Interviewer: What are the two sequences?

Designer: The target is an SRPBCC family protein from Flavobacteriia, possibly a single domain of it, and the binder is a 72-residue minibinder.

Interviewer: So the target reads: MNTQIEGREVVINKKQEDVFNHLSVPANFKDIMPEDVKSFEAGEDWFLFELKGVPAVKMKVAELNAPNSIVLKSASDKLSFELVGNLEANGDQTKARLNFRGDFNPMLKMMVTKPLTNFLGKLSDQLEKL

And the starting binder reads: SSPLYNRMIRKAMEIARAIERGDYRRARRLLRELLRLYREYRRENGPNADSSEISFMILFLALGVSEAIEDQ

Folding the sequences together gives this model.
Amino acid sequence: MNTQIEGREVVINKKQEDVFNHLSVPANFKDIMPEDVKSFEAGEDWFLFELKGVPAVKMKVAELNAPNSIVLKSASDKLSFELVGNLEANGDQTKARLNFRGDFNPMLKMMVTKPLTNFLGKLSDQLEKL
Amino acid sequence: SSPLYNRMIRKAMEIARAIERGDYRRARRLLRELLRLYREYRRENGPNADSSEISFMILFLALGVSEAIEDQ
């Protein structure tokens, strides 16, 4: 994928297995959504979220690699992107890092890289508070 | 692609350029225009039309405008 955005590492005050089990359930991603998100919906293997007055974005579970990683993919074939949660044990705590990957044309990449990087930072802030 | 879709793409580029220049008032106005075009696009193409690229652009352009406000 031609776009890679690495989030910062955070430490979560829960064991790796517990963090993985929590985030393996799509509905629980509501817990890491920043305040900007006004609407959240989830099914068995998907969730979608939206800001007020802005169209929803839908993600599907692509991979669950217990207890180390969760891969979410875009629900559309027209725009390919992934959000990856990488987890590592740190004693009784968890080191976690979110990574974004996407195949974007140069124009789209330029338009969204900065706001997407900032959104990933907001997700990381909430992830740290689990 | 439809003429309406192409208008949305062009509007999105205008918003991105306004954000880069720091013209957040203009970016916000253009975003409202893009949202009107998006609603028209959805109405013409139905609720099941794949609009993931447009939705993604709108979401993250809107986040870009919101963050600029917070930084002021």

Where do they meet?

Designer: Binder helix 3 lies along a largely hydrophobic site, between the target's V54 and P55 loop and its helical stretch from M107 to F119. Binder helix 1 covers target M107 and M111. Every structure and effect here is a prediction, with no binding measurements behind it.

Interviewer: The first candidate combines E20L and L63Q. Binder E20, in helix 1, has no steady contact, while L63, in helix 3, packs against target D36, L51 and F119. What happens?

Designer: Predicted binding is greatly reduced, and no reliable pose emerges. A polar amide probably suits that oily patch poorly, though either mutation could be responsible.

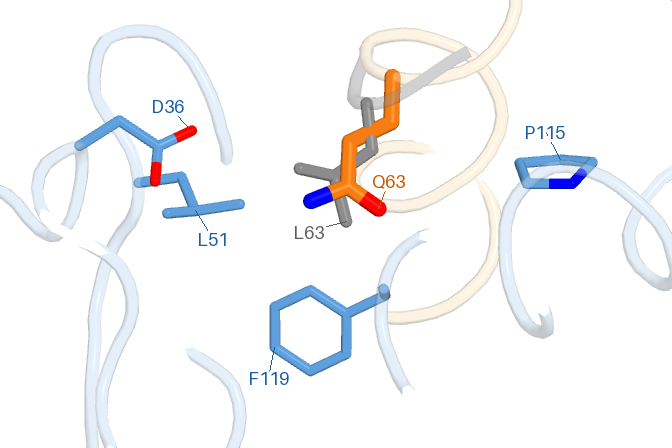
L63Q near target D36, L51, P115 and F119, with the old side chain gray, the new one orange and target residues blue. Dashes in these pictures mark polar contacts in a single prediction; a bond that most other predictions lack is treated as absent in the text.

Interviewer: What about L35V, in helix 2, where the leucine grazes target G53 and P55?

Designer: Predicted binding is essentially unchanged. Valine brushes only G53, and the pose shifts. So marginal a contact seems to tolerate a smaller side chain. The parent sequence keeps leucine.

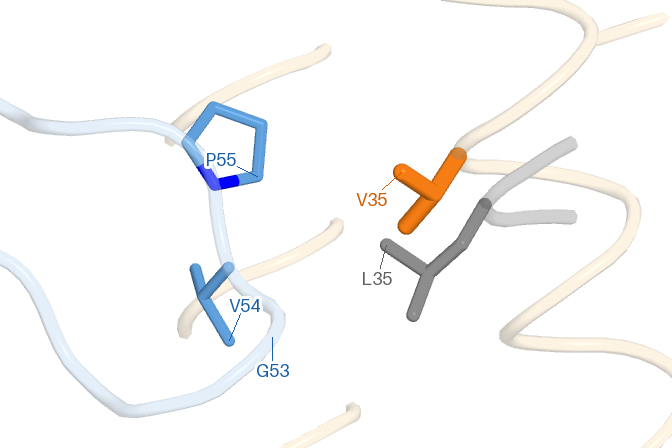
L35V beside target G53, V54 and P55.

Interviewer: In helix 3, F60 rests on target V112, P115, L116 and F119. How does F60M fare?

Designer: The modelled interface holds about level, so the mutation is not adopted. Methionine retains V112 and L116, and binder E53 gains a hydrogen bond to target N105. A flexible hydrophobic chain can apparently stand in for the ring.

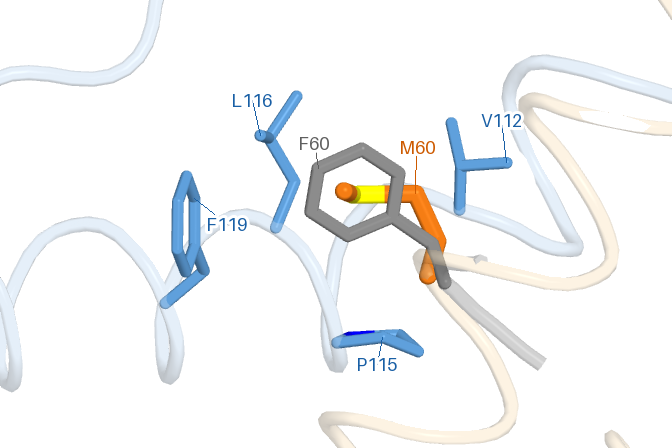
F60M among target V112, P115, L116 and F119.

Interviewer: Suppose L35F, near target G53 and P55, is paired with L63V, at the contact with D36, L51 and F119?

Designer: That candidate is far less likely to bind, by the model, and has no dependable placement. Valine may be too short or phenylalanine too bulky; the pair cannot tell us which.

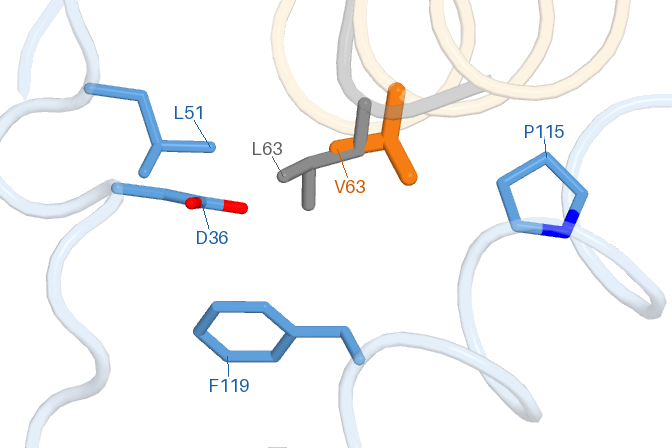
L63V with target D36, L51, P115 and F119.

Interviewer: S51, in the binder loop before helix 3, has no lasting contact. What does S51E do?

Designer: The modelled interaction gets much stronger, and this becomes the parent sequence. Glutamate only grazes target K78, but the pose shifts: binder I19 meets target K114 and P115, and binder Y24 hydrogen-bonds to N118, while binder D50 lets go of S76 and K78. Attraction to the lysine may encourage the new placement.

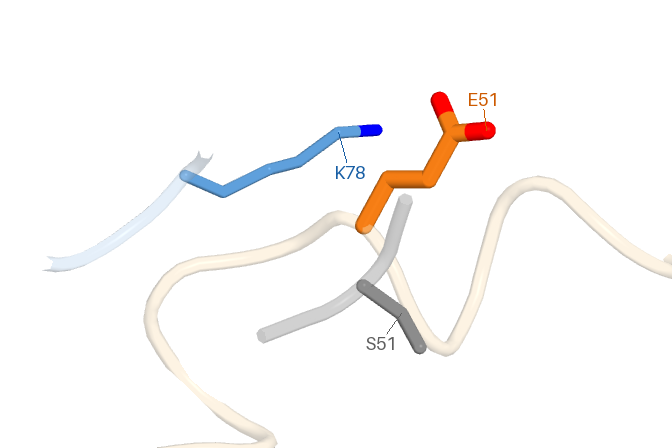
S51E next to target K78.

Interviewer: Next come M13D and L35F. In this pose, binder M13 in helix 1 lies against target M111, and L35 against V54.

Designer: The modelled interface deteriorates sharply, leaving no trustworthy pose. A charge beside methionine could be costly, and so could a larger ring at 35, but neither is tested alone.

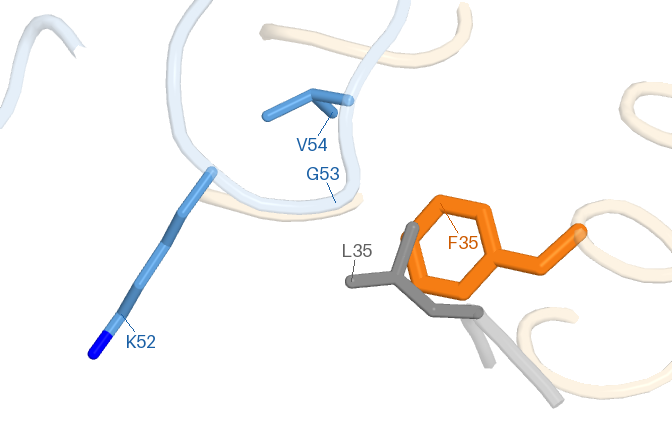
L35F beside target K52, G53 and V54.

Interviewer: And S52T, at a loop serine that now has no steady partner?

Designer: Predicted binding is heavily reduced. Threonine touches target S76, but the binder moves, and I19 and Y24 lose their contacts. Perhaps the branched side chain disfavors the loop shape that supports the parent's pose.

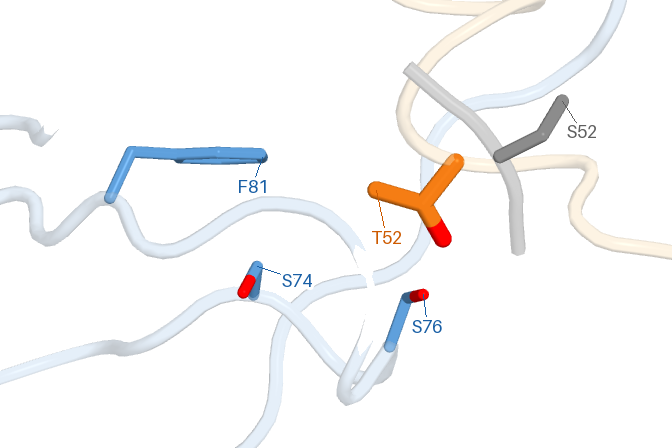
S52T near target S74, S76 and F81, with the old binder laid onto the new pose.

Interviewer: In the same loop, D50 just brushes target P55. What follows from D50P?

Designer: The modelled interaction gets much weaker. Proline finds no steady partner, and another shift again costs the I19 and Y24 contacts, although binder F56 reaches target F100 and F104. Proline's restricted backbone may redirect the loop.

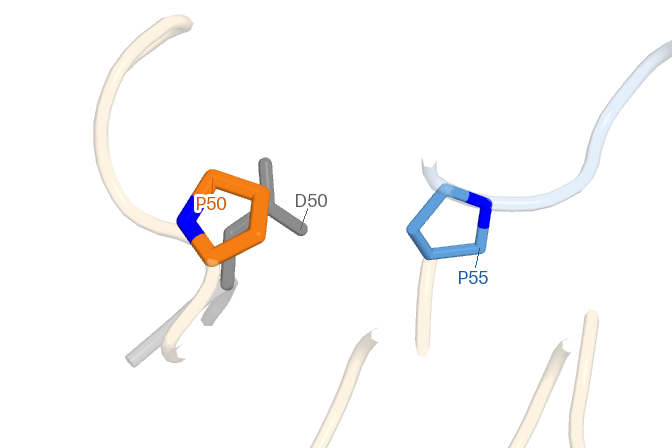
D50P near target P55.

Interviewer: Take A62L with E70Q. Binder A62, in helix 3, sits against target V54, and E70, in the tail, has no stable contact.

Designer: By the model, this is far less likely to bind, and its position is unresolved. Leucine may crowd V54, although the lost charge at 70 could also matter.

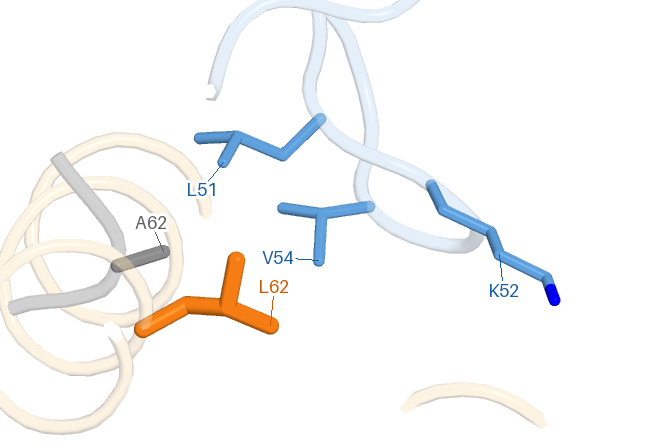
A62L beside target L51, K52 and V54.

Interviewer: L61, also in helix 3, lightly touches target M111 and P115. How about L61F?

Designer: Predicted binding is improved, and the mutation joins S51E in the parent sequence. Phenylalanine packs properly against both residues. Its broad face probably fills space that leucine leaves open, and methionine and proline are both good partners for aromatic rings.

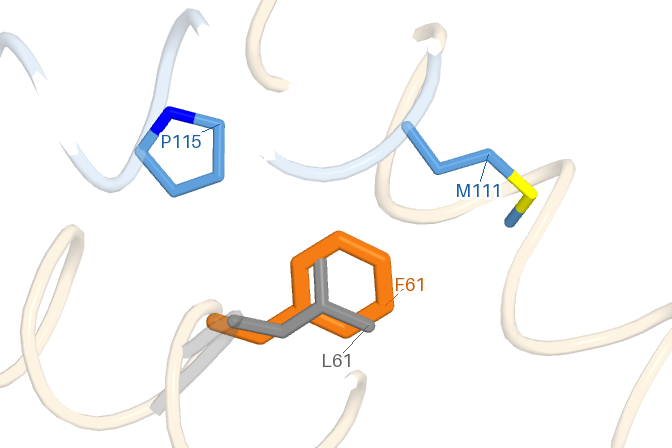
L61F against target M111 and P115.

Interviewer: Now L63F. That leucine currently nestles against target F49, L51 and F119, and its backbone hydrogen-bonds to K122.

Designer: The modelled interface deteriorates greatly. Phenylalanine keeps all those partners, so the contacts explain little. Together with the glutamine and valine candidates, this suggests that leucine's particular shape matters here.

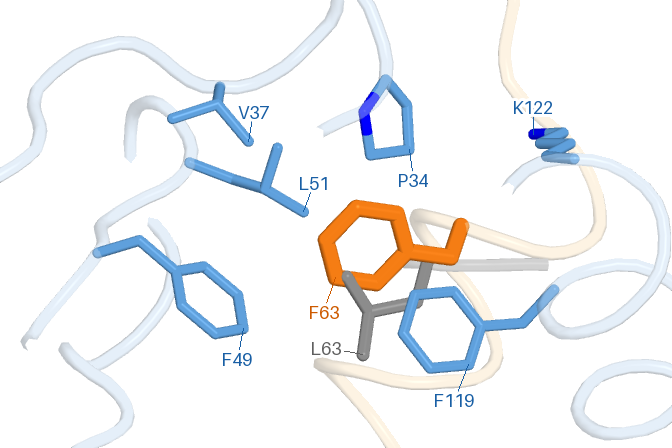
L63F among target P34, V37, F49, L51, F119 and K122.

Interviewer: Y38, in helix 2, leans on target P55. What does Y38W change?

Designer: Predicted binding stays about the same, and tyrosine remains. Tryptophan also leans on P55, while binder A62 gains contact with target V54 and I58 loses it. Either ring seems sufficient to cover the proline.

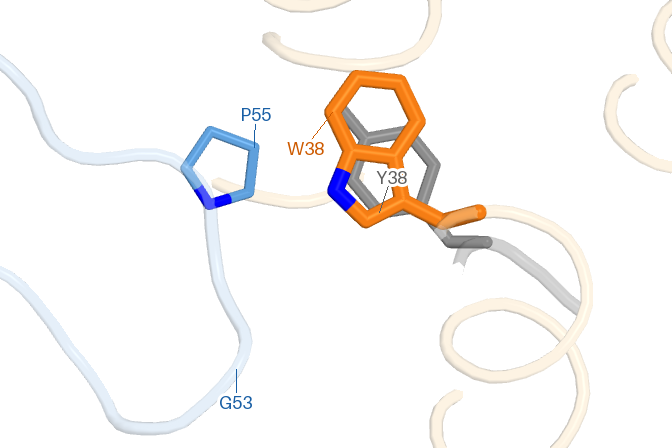
Y38W beside target G53 and P55.

Interviewer: Consider G64A with E67H. Binder G64, late in helix 3, skims target P115, N118, F119 and K122, and E67, in the tail, grazes D36.

Designer: The modelled interaction gets weaker. Alanine meets P115 and histidine hydrogen-bonds to D36, but binder L63 loses target F49. The added methyl might nudge the helix away, though the two effects cannot be separated.

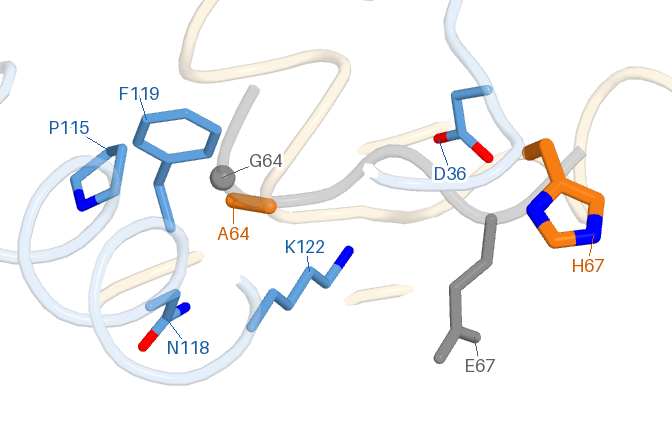
G64A and E67H with target D36, P115, N118, F119 and K122.

Interviewer: What of S55H with F56L, early in helix 3? The serine brushes target P55, and the phenylalanine contacts K78 and L79.

Designer: The candidate is about as likely to bind as the parent, by the model, and is set aside. Histidine packs on target P55 and L79, and leucine on L79, F81, F104 and L108. Losses elsewhere, including binder E51 with target K78, may offset those gains.

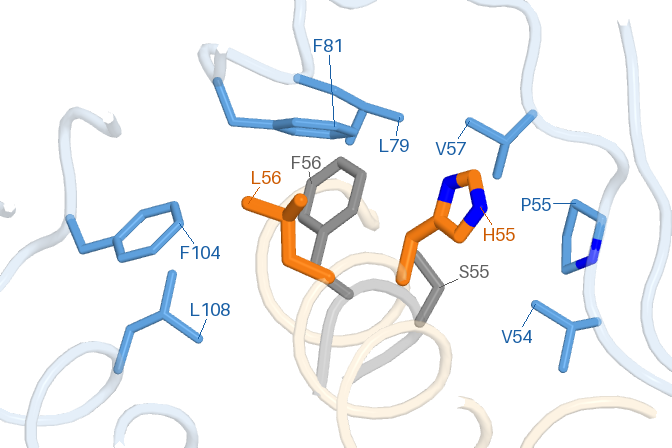
S55H and F56L among target V54, P55, V57, L79, F81, F104 and L108.

Interviewer: Back in helix 1, I9 makes only glancing contact with target M107. And with I9P?

Designer: Predicted binding is severely reduced. Proline has no steady contact, and binder M57 also loses M107. Lacking a backbone NH, proline probably disturbs the helix, which would matter more than the faint contact.

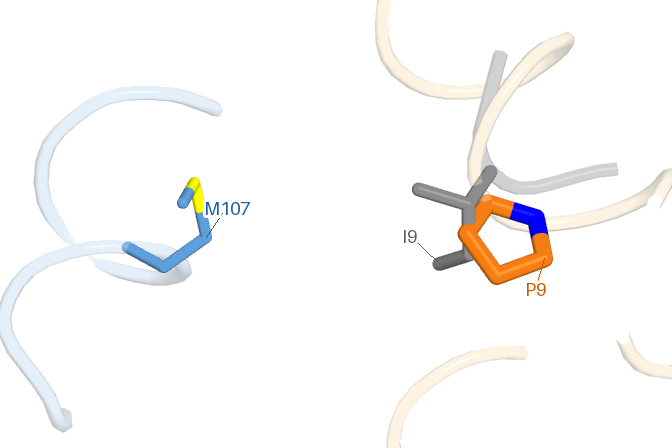
I9P near target M107.

Interviewer: How does G64Q do, at the glycine skimming target P115, N118, F119 and K122?

Designer: It is much less likely to bind, by the model, with no settled pose. As with the alanine candidate, a plausible reading is that the helices approach too closely here to welcome a side chain.

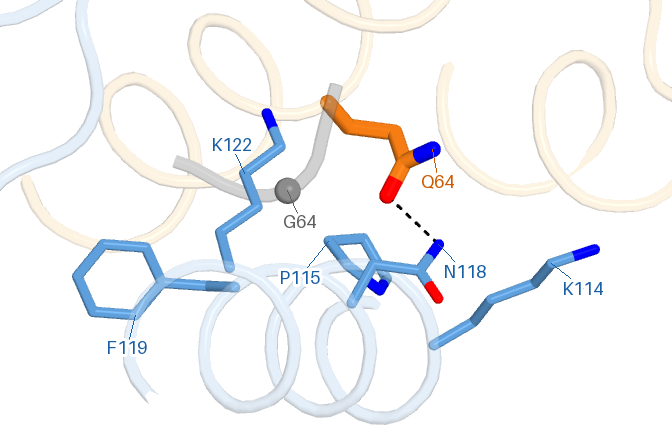
G64Q facing target K114, P115, N118, F119 and K122.

Interviewer: And E67I alone, replacing the glutamate that grazes target D36?

Designer: The modelled interface deteriorates, even though isoleucine packs against target P34, F119 and K122. The contacts offer no clear reason. Both replacements at 67 remove a negative charge near K122, which might contribute.

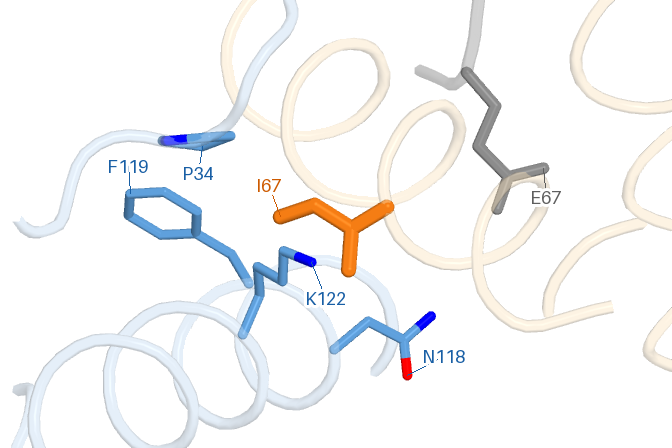
E67I near target P34, N118, F119 and K122, with the old binder laid onto the new pose.

Interviewer: What about F56L with L59A? Binder F56 touches target K78 and L79, and L59, a turn further along, packs on V54 and V57.

Designer: The modelled interaction gets stronger, and both mutations are kept. Leucine contacts target L79 and F81, while alanine only brushes V54, P55 and V57. Binder L35 gains target V54, and the E51 backbone hydrogen-bonds to S76. Smaller side chains may let the helix settle better, but neither mutation is isolated.

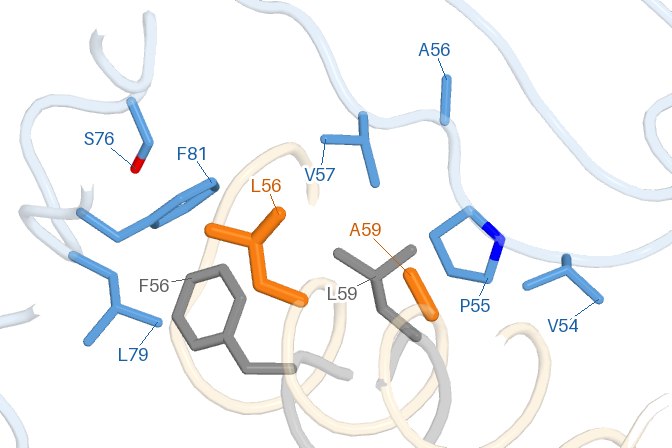
F56L and L59A with target V54, P55, A56, V57, S76, L79 and F81.

Interviewer: Which design comes out best overall?

Designer: That last candidate, carrying S51E, F56L, L59A and L61F. Its predicted binding is greatly improved over the start, and the interface is modelled with confidence.

Its sequence is: SSPLYNRMIRKAMEIARAIERGDYRRARRLLRELLRLYREYRRENGPNADESEISLMIAFFALGVSEAIEDQ

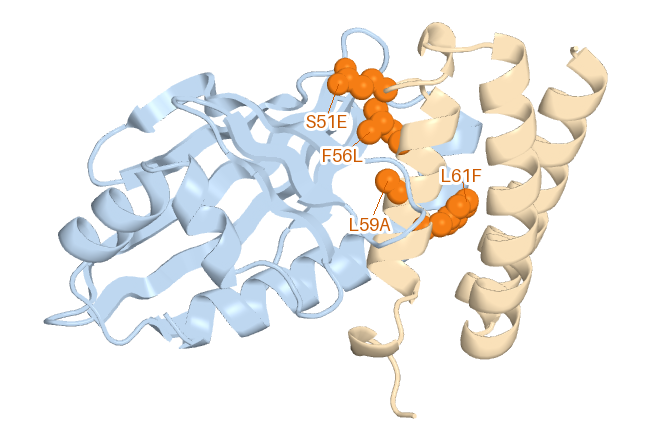
The final complex, with the target pale blue, the binder pale orange and side chains that differ from the start as orange spheres.

Interviewer: So what does this target want from a binder?

Designer: The predictions favor a hydrophobic helix 3 with carefully sized side chains. That means leucine at 63 against target F49, L51 and F119, phenylalanine at 61 over M111 and P115, and phenylalanine or methionine at 60 against V112 and L116. Leucine at 56, facing L79 and F81, does well together with alanine at 59. Glycine is favored at 64, and probably alanine at 62.

Around that core, they favor glutamate at 51 near target S76 and K78, an aromatic ring at 38 over P55, and an intact helix 1 covering M107 and M111. In the preferred pose, binder I19 reaches target K114 and P115, and Y24 hydrogen-bonds to N118.

They argue against proline at 9 or 50, threonine at 52, replacing L63 and adding bulk at 64, and more tentatively against phenylalanine at 35 or giving up E67. Extra contacts alone do not reliably improve predicted binding.